User: The target is a PTS EIIB type-3 domain-containing protein from Bacillota.

Target sequence: MKILLVCYGGLSTSMLVNRMKTAVAESKNLRDKNIVIEAWGKEEYYEKLDDTRIIMLGPQVSMLQEEVKKVALDHGYDVPVVVIDKDHYGAMEAVPVLLAAFDAMKANKEQKGG

Starting antibody Fv, numbered sequentially along each chain: VH: QVQLQESGPGLVKPSETLSLTCTVSGFSLDSLTIHWVRQAPGKGLEWLGVINTGDFDLYNTPFTSRLTISVDTSKNQFSLKLSSVTAADTAVYYCARSTRSGLSHWGQGTLVTVSS VL: EIVLTQSPDFQSVTPKEKVTITCRASQSVYTSLHWYQQKPDQSPKLLIKHATTLHSGIPSRFSGSGSGTDFTLTINSLEAEDAATYYCQQSSYIPITFGQGTKLEIK

The predicted pose of the binder on its target:
């Protein structure tokens, strides 16, 4: 399964993604679930939707939330699209970002009758 | 208003398993994140691990082999099990809720003494 | 693992004074540094989150500053009820770690 980030690139995004990968690898519940974490720009993400279970937007692209939801749906992906908290993004706090991701994925699965 | 309450036995024998429950009440959000933190008598705070209702869990490295944190979402209950305890595990155990970054709500804590 | 070193370990203070407590991280934690107050026989209480943000309900005499490796908690006019142990905590790296604590007592 894929956690897809849509953000501006750069060092901060790369560090956040790497920290998220490390945290998933250390999770007892998740380390064996083949979780892939990728970050792509607004001009690229729609080509990277394969196996996506959640799309997370960096705070600088938060205005794209409705557009991204529609694009994902048009490609057959009815998945949560959530905005990363700006303080978590700015401080590269991978754990709160992952906590939000897994809560949103659980809520989406339950809404679909599970 | 969110309230957290730790419960469990106050005395555990060496080599046995320490088991605690954190019950969360007040208002219902499906999204609960609970950290476990302990404090040996007269000492500082030690983070043990975290879990949320989405089952994402993490553990402090020294505890990875002995510690299991779990959640029962139907009861808003979080559990901690620490196996093979020694006197060094004597501490006040707290559960604490995070909402964004800080540990904004804490239980009152429960003292667990490891003694023969 | 990130070691947080607080200074001082202990300070005896006079009411109405300005009090400064420092927290130094062994490597950059960016702004992921939080402050707690713990009174005797009580649970910790969140004061400051993300280095500078005052938590809801906390008096404005408390403030936080810093980023990277050097952080400061300031009490601008100490009150008697501020006698407690203060802890910094970082959340930038796993495992989450706390400083060793700074105990403030009233003279």
């Amino acid at each position: 399964m894929k956690i897809l980030l849509v953000c501006y690139g750069g060092l901060s995004t790369s560090m956040l993604v790497n920290r998220m990968k490390t945290a998933v690898a250390e999770s007892k519940n998740l380390r064996d679930k083949n979780i892939v974490i990728e970050a792509w720009g607004k001009e690229e993400y729609y080509e990277k939707l394969d196996d996506t279970r959640i799309i997370m937007l960096g705070p600088q692209v938060s205005m794209l939330q409705e557009e991204v939801k529609k694009v994902a749906l048009d490609h057959g992906y009815d998945v949560p699209v959530v905005v990363i908290d700006k303080d978590h993004y700015g401080a590269m706090e991978a754990v709160p970002v992952l906590l939000a991701a897994f809560d949103a994925m659980k809520a989406n699965k339950e809404q679909k009758g599970g | 208003q969110v309230q957290l309450q730790e419960s469990g036995p106050g005395l555990v024998k060496p080599s046995e398993t320490l088991s605690l429950t954190c019950t969360v009440s007040g208002f219902s959000l499906d999204s609960l994140t609970i950290h476990w933190v302990r404090q040996a008598p007269g000492k500082g705070l030690e983070w043990l691990g975290v879990i949320n209702t989405g089952d994402f869990d993490l553990y402090n490295t020294p505890f990875t082999s002995r510690l299991t944190i779990s959640v029962d979402t139907s009861k808003n209950q979080f559990s901690l099990k620490l196996s093979s305890v020694t006197a060094a595990d004597t501490a006040v155990y707290y559960c604490a809720r995070s909402t964004r970054s800080g540990l904004s709500h804490w239980g009152q804590g429960t003292l667990v003494t490891v003694s023969s | 693992e990130i070691v947080l070193t607080q200074s001082p370990d202990f300070q005896s203070v006079t009411p109405k004074e300005k009090v400064t407590i420092t927290c130094r991280a062994s490597q950059s934690v960016y702004t992921s540094l939080h402050w707690y107050q713990q009174k005797p026989d009580q649970s910790p209480k969140l004061l400051i989150k993300h280095a500078t943000t005052l938590h809801s309900g906390i008096p404005s005499r408390f403030s936080g500053s810093g980023s990277g490796t050097d952080f400061t908690l300031t009490i601008n006019s100490l009150e008697a009820e501020d006698a407690a142990t203060y802890y910094c905590q970082q959340s930038s790296y796993i495992p989450i770690t706390f400083g060793q604590g700074t105990k403030l007592e009233i003279k």

Reply: All structures and outcomes here are computed predictions, not laboratory measurements.

User: What does VH N52M with VL I94N do?

Reply: This mutant is expected to be a weaker binder. In CDR-H2, VH N52 hydrogen-bonds to the target's D103 and L99 backbone, whereas methionine only rests against L99. In CDR-L3, VL N94 trades nonpolar contact with target V95 for a hydrogen bond to E26. Either edit could be responsible.

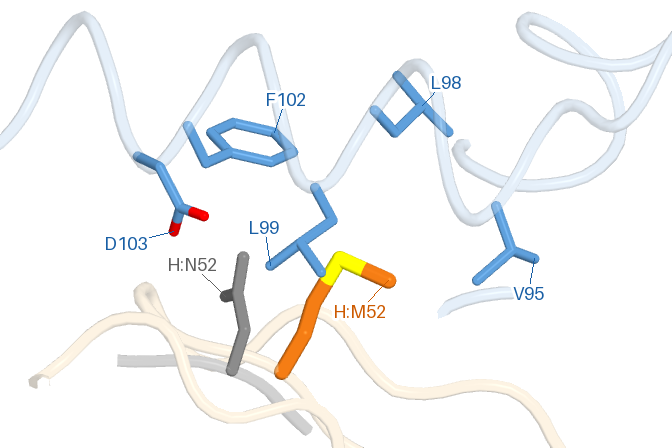
VH N52M near target L99 and D103, with the old side chain gray, the new one orange and target residues blue. These views use one predicted model apiece and draw its polar contacts as dashes; only those that persist from model to model count as bonds in the text.

User: What about VH N52E with VL Y30Q?

Reply: A much weaker binder is expected. No reliable pose emerges, so the new contacts are unknown. Glutamate might repel target D103, and glutamine might poorly replace the CDR-L1 ring lying against target A91 and M92.

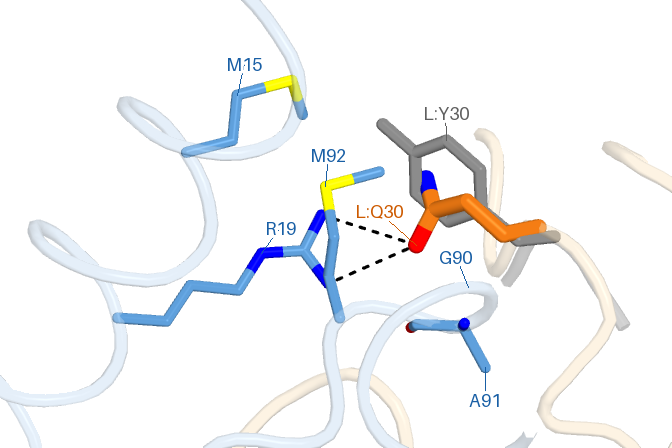
VL Y30Q near target A91 and M92.

User: And VH R100S with VL Y30F?

Reply: Predicted binding is about unchanged. In CDR-H3, serine gives up a salt bridge to target D85 and a backbone hydrogen bond to H88. VL F30 keeps target A91 and M92 and adds M15, which may offset that loss.

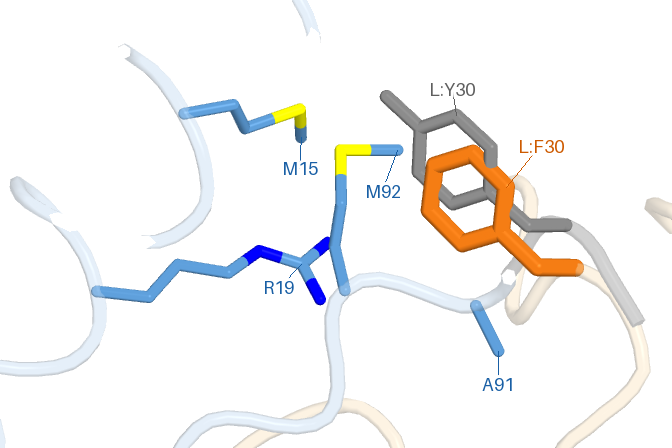
VL Y30F beside target M15, A91 and M92.

User: How does VH D57S with VL I94R fare?

Reply: It is expected to be a far weaker binder. VH D57 anchors the target's S27–N29 loop through a network of hydrogen bonds, and serine keeps only part of it. VL R94 gains a salt bridge to target E26 but leaves V95, while VH F56 loses target A23 and S27.

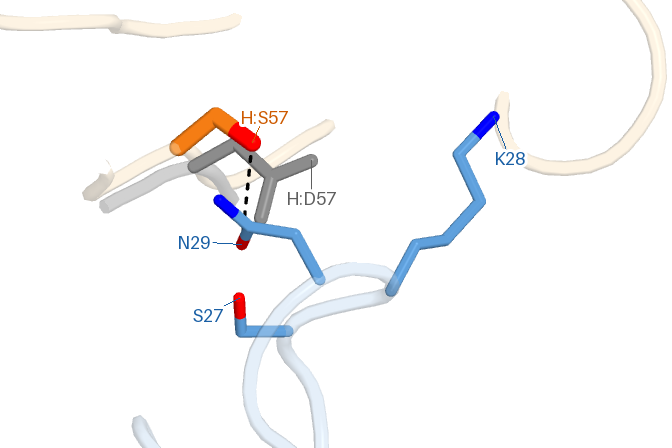
VH D57S beside target S27, K28 and N29.

User: What happens with VH L32Y and VL Y30V/S92E?

Reply: The prediction is a much weaker binder. VL V30 no longer reaches target A91 and M92. VL E92 loses serine's hydrogen bonds to target R19 and sits near E93, where like charges probably repel. Either residue at VH 32 only grazes target D103.

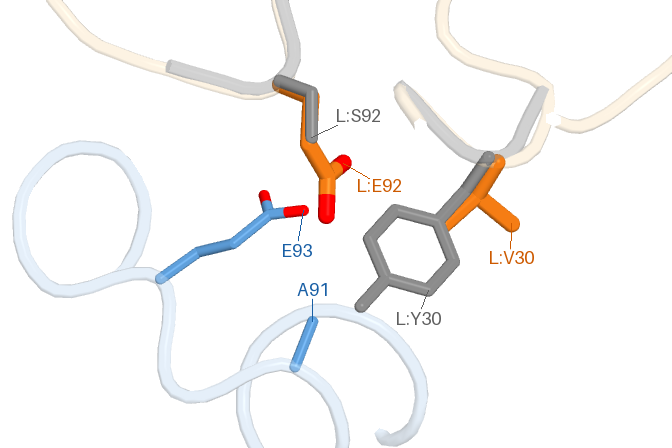
VL Y30V/S92E near target A91 and E93, with the old binder overlaid on the new pose.

User: And VH T33V with VL Y30L/L33V?

Reply: This should be a comparable binder, so the starting design remains the parent. In CDR-H1, VH V33 meets target L99 as threonine does, suggesting the hydroxyl matters little. VL L30 keeps target A91 but not M92, and VL 33 has no lasting target contact either way.

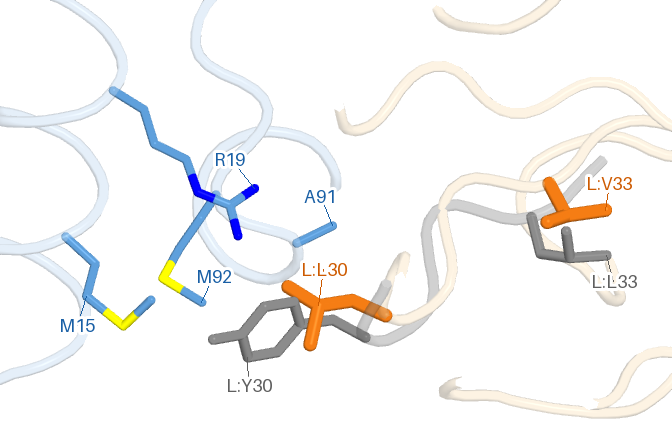
VL Y30L/L33V with target A91 and M92.

User: What about VH G54N/R100K with VL Y30F?

Reply: This mutant is expected to be a stronger binder and becomes the parent. Where glycine hardly meets the target helix, VH N54 lies against F102 and hydrogen-bonds to D103, although VH N52 and T53 lose their bonds to that aspartate. VH K100 keeps the backbone bond to target H88, here without the D85 salt bridge, and VL F30 still covers target A91 and M92. Filling the space at VH 54 plausibly helps, but that edit is not isolated.

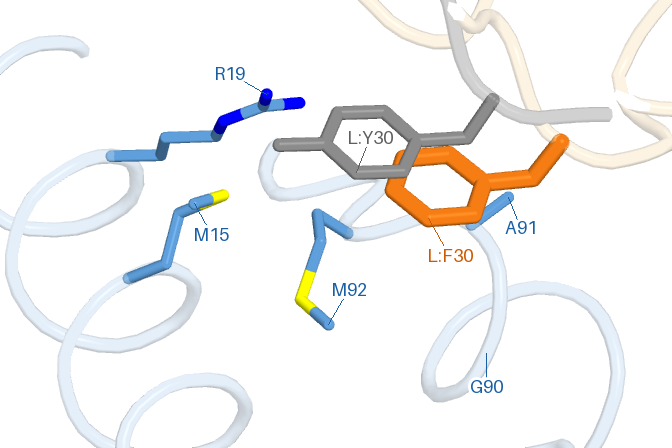
VL Y30F near target M15, A91 and M92.

User: What does VH S101A with VL I96Y do?

Reply: A stronger binder is expected, and both edits carry forward. VH A101 drops a faint contact with target H88, while VL Y96 newly brushes V95. VL F30 loses target A91, and VL S91 its bond to E93. These contacts do not explain the gain.

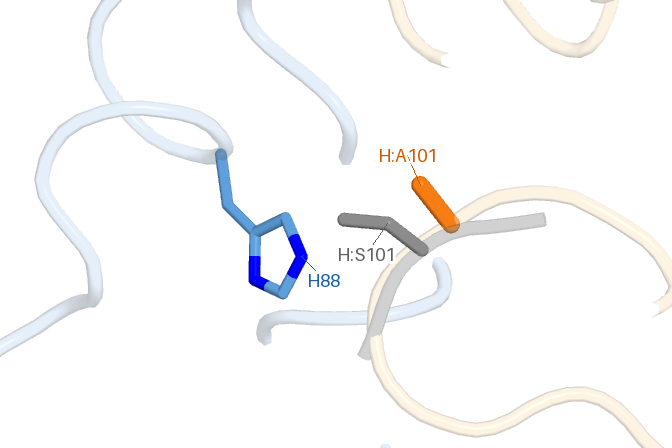
VH S101A near target H88.

User: How about VH D55N/D57W with VL Y96M?

Reply: Predicted binding is far weaker, with no dependable pose. In the parent, both aspartates engage the target loop around N29, and VL Y96 skims target V95. Bulky tryptophan may disrupt the loop's hydrogen bonds, though the other edits could contribute.

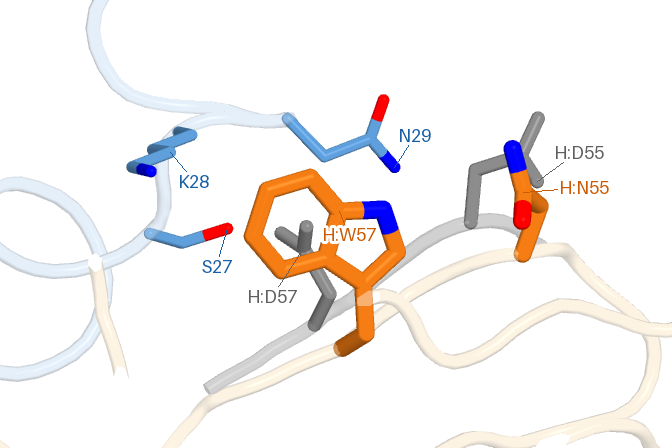
VH D55N/D57W near target S27, K28 and N29.

User: And VH F56Y with VL S92G?

Reply: It is expected to be a much weaker binder. VH F56 fills a largely hydrophobic target pocket lined by A23, S27, L30, V95, L98, L99 and F102. Tyrosine loses A23 and V95, perhaps because its hydroxyl fits poorly there. VL G92 keeps the backbone bond to target R19 but lacks serine's side-chain bond.

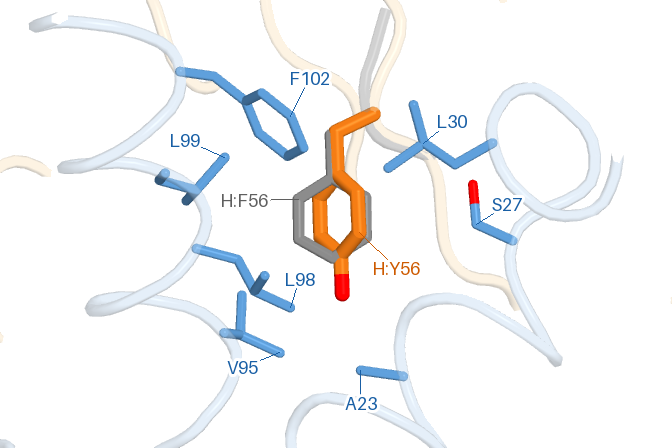
VH F56Y among target A23, L30, V95, L99 and F102.

User: What comes of VH D57N with VL S32K?

Reply: A far weaker binder is predicted, and its placement is uncertain. Asparagine removes the negative charge beside target K28. Lysine might seem to suit target E93, but it may be too long for the spot where the small VL S32 hydrogen-bonds to that glutamate.

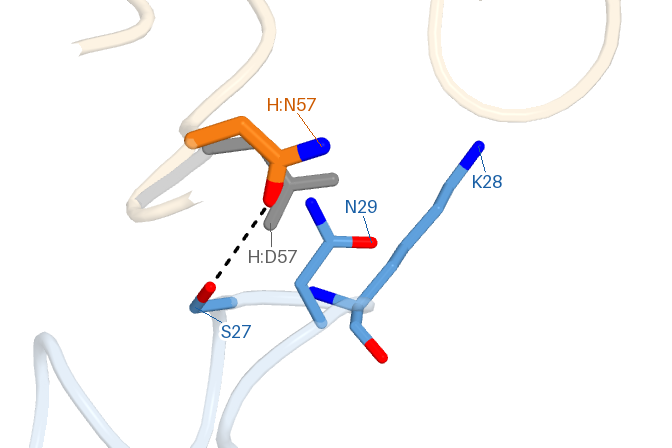
VH D57N near target S27, K28 and N29.

User: What about VH F56M with VL S92M?

Reply: This mutant is expected to bind much more weakly. VH M56 stays in the pocket but loses target A23 and S27, suggesting a flexible chain fills it less well than a ring. VL M92 lies against target R19 and M92, giving up the hydrogen bonds to R19.

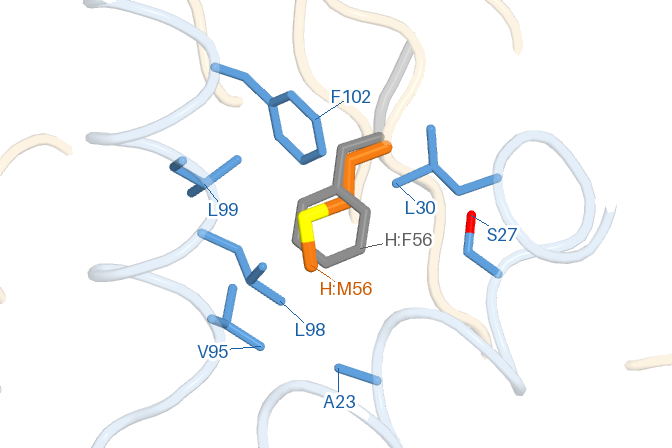
VH F56M among target A23, S27, L30 and L99.

User: And VH N54M/D55P?

Reply: The expectation is a weaker binder. VH M54 keeps target F102 but loses K106 and the hydrogen bond to D103. VH P55 still touches target N29 but loses the backbone bond to it, possibly because proline constrains the loop.

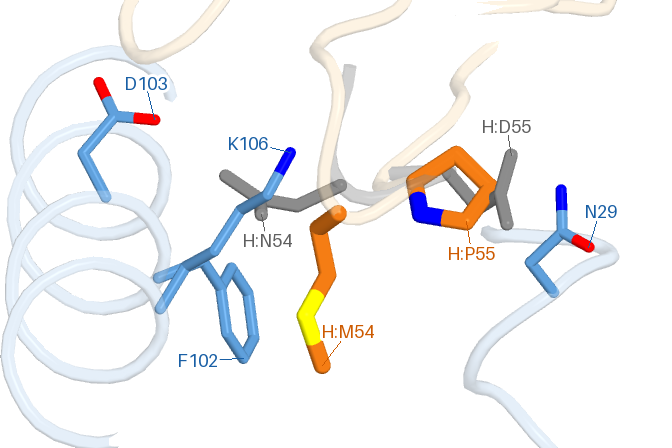
VH N54M/D55P near target N29, F102 and D103.

User: How does VH F56M with VL S92E/I94T do?

Reply: It is expected to be a far weaker binder. VH M56 retains only target L30, L98 and L99. VL E92 forms a salt bridge with target R19 but also approaches the like-charged E93, and VL T94 swaps target V95 for a hydrogen bond to E26. The new polar contacts apparently cannot make up for these costs.

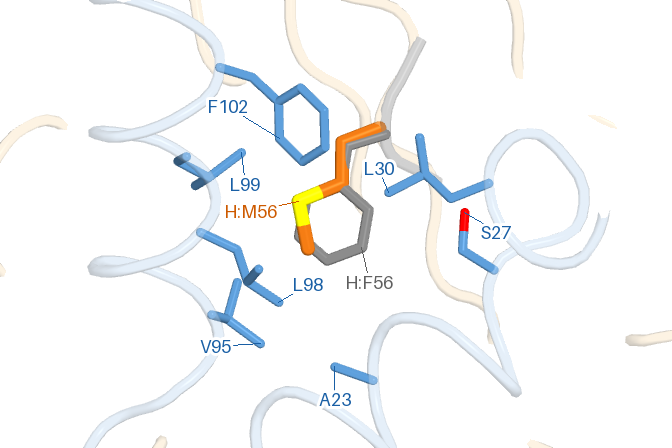
VH F56M with target L30, L98, L99 and F102.

User: What about VH N52S with VL S91A?

Reply: A stronger binder is expected, and this becomes the parent. VH S52 touches target L99 more lightly than asparagine, and VL 91 only grazes target E93 before and after. Elsewhere, VL F30 regains target A91, VL H50 regains target D87, and VL S92 bonds to the target's A91 backbone. Smaller side chains may let their neighbours settle closer.

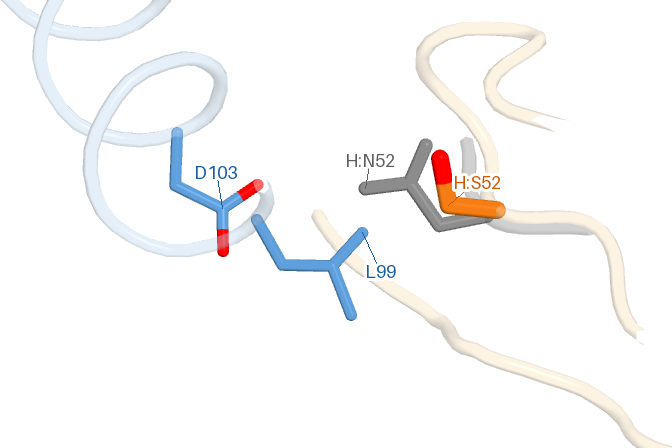
VH N52S near target L99 and D103.

User: And VH T33V/L58F with VL H50S?

Reply: Binding is predicted to weaken. In CDR-L2, serine loses histidine's contact with target D87 and its hydrogen bond to E93. VH F58 keeps target A23 but loses E26, and may crowd VH F56, which loses target A23 and S27. VH V33 still meets target L99.

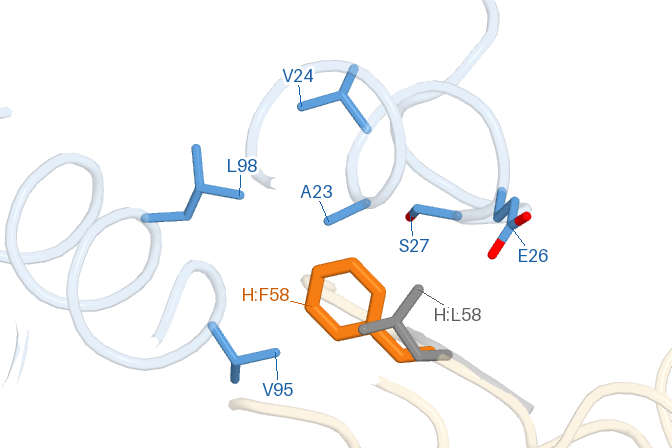
VH L58F near target A23, E26 and S27.

User: What does VH N54D/Y59K do?

Reply: This mutant is expected to be a weaker binder. VH D54 keeps target F102 but faces D103 with a like charge instead of a hydrogen bond. VH K59 loses tyrosine's contact with target K28, and framework residues VH T64 and L67 lose their backbone bonds to that lysine. Repulsion is plausible at both sites.

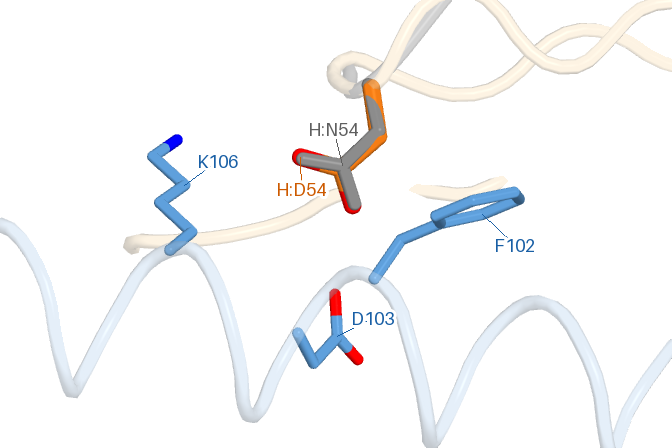
VH N54D near target F102, D103 and K106.

User: Which design comes out best overall?

Reply: The one carrying VH N52S/G54N/R100K/S101A and VL Y30F/S91A/I96Y. It is expected to be a much stronger binder than the starting design, and its interface is modelled with confidence.

Its sequence: VH: QVQLQESGPGLVKPSETLSLTCTVSGFSLDSLTIHWVRQAPGKGLEWLGVISTNDFDLYNTPFTSRLTISVDTSKNQFSLKLSSVTAADTAVYYCARSTKAGLSHWGQGTLVTVSS VL: EIVLTQSPDFQSVTPKEKVTITCRASQSVFTSLHWYQQKPDQSPKLLIKHATTLHSGIPSRFSGSGSGTDFTLTINSLEAEDAATYYCQQASYIPYTFGQGTKLEIK

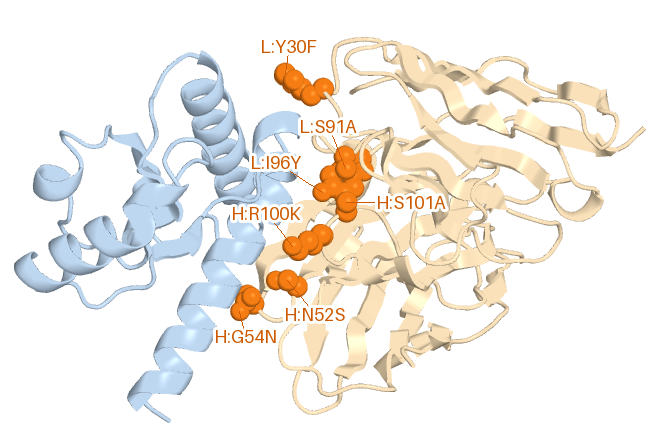
The whole final complex, with the target pale blue, the binder pale orange and side chains that differ from the start as orange spheres.

User: What does this target want from a binder?

Reply: The predictions favor an interface centred on CDR-H2. That means phenylalanine at VH 56 for the hydrophobic pocket, aspartate at VH 57 for the target's S27–N29 loop, and a neutral hydrogen-bonding asparagine at VH 54 for target F102 and D103. VH L58 and Y59 support these, and VH K100 pairs with target D85 in the final model.

On VL, they favor a sizeable hydrophobic side chain at 30 against target A91, serine at 32 and histidine at 50 for target E93, serine at 92 for target R19, and isoleucine at 94 for target V95. Small residues suit VH 52, VH 101 and VL 91.

They disfavor acidic side chains beside target D103 or E93, replacing VH F56 or D57, and trading the target V95 contact for polar bonds to E26. Because every mutant combines edits, each single-position preference remains an inference.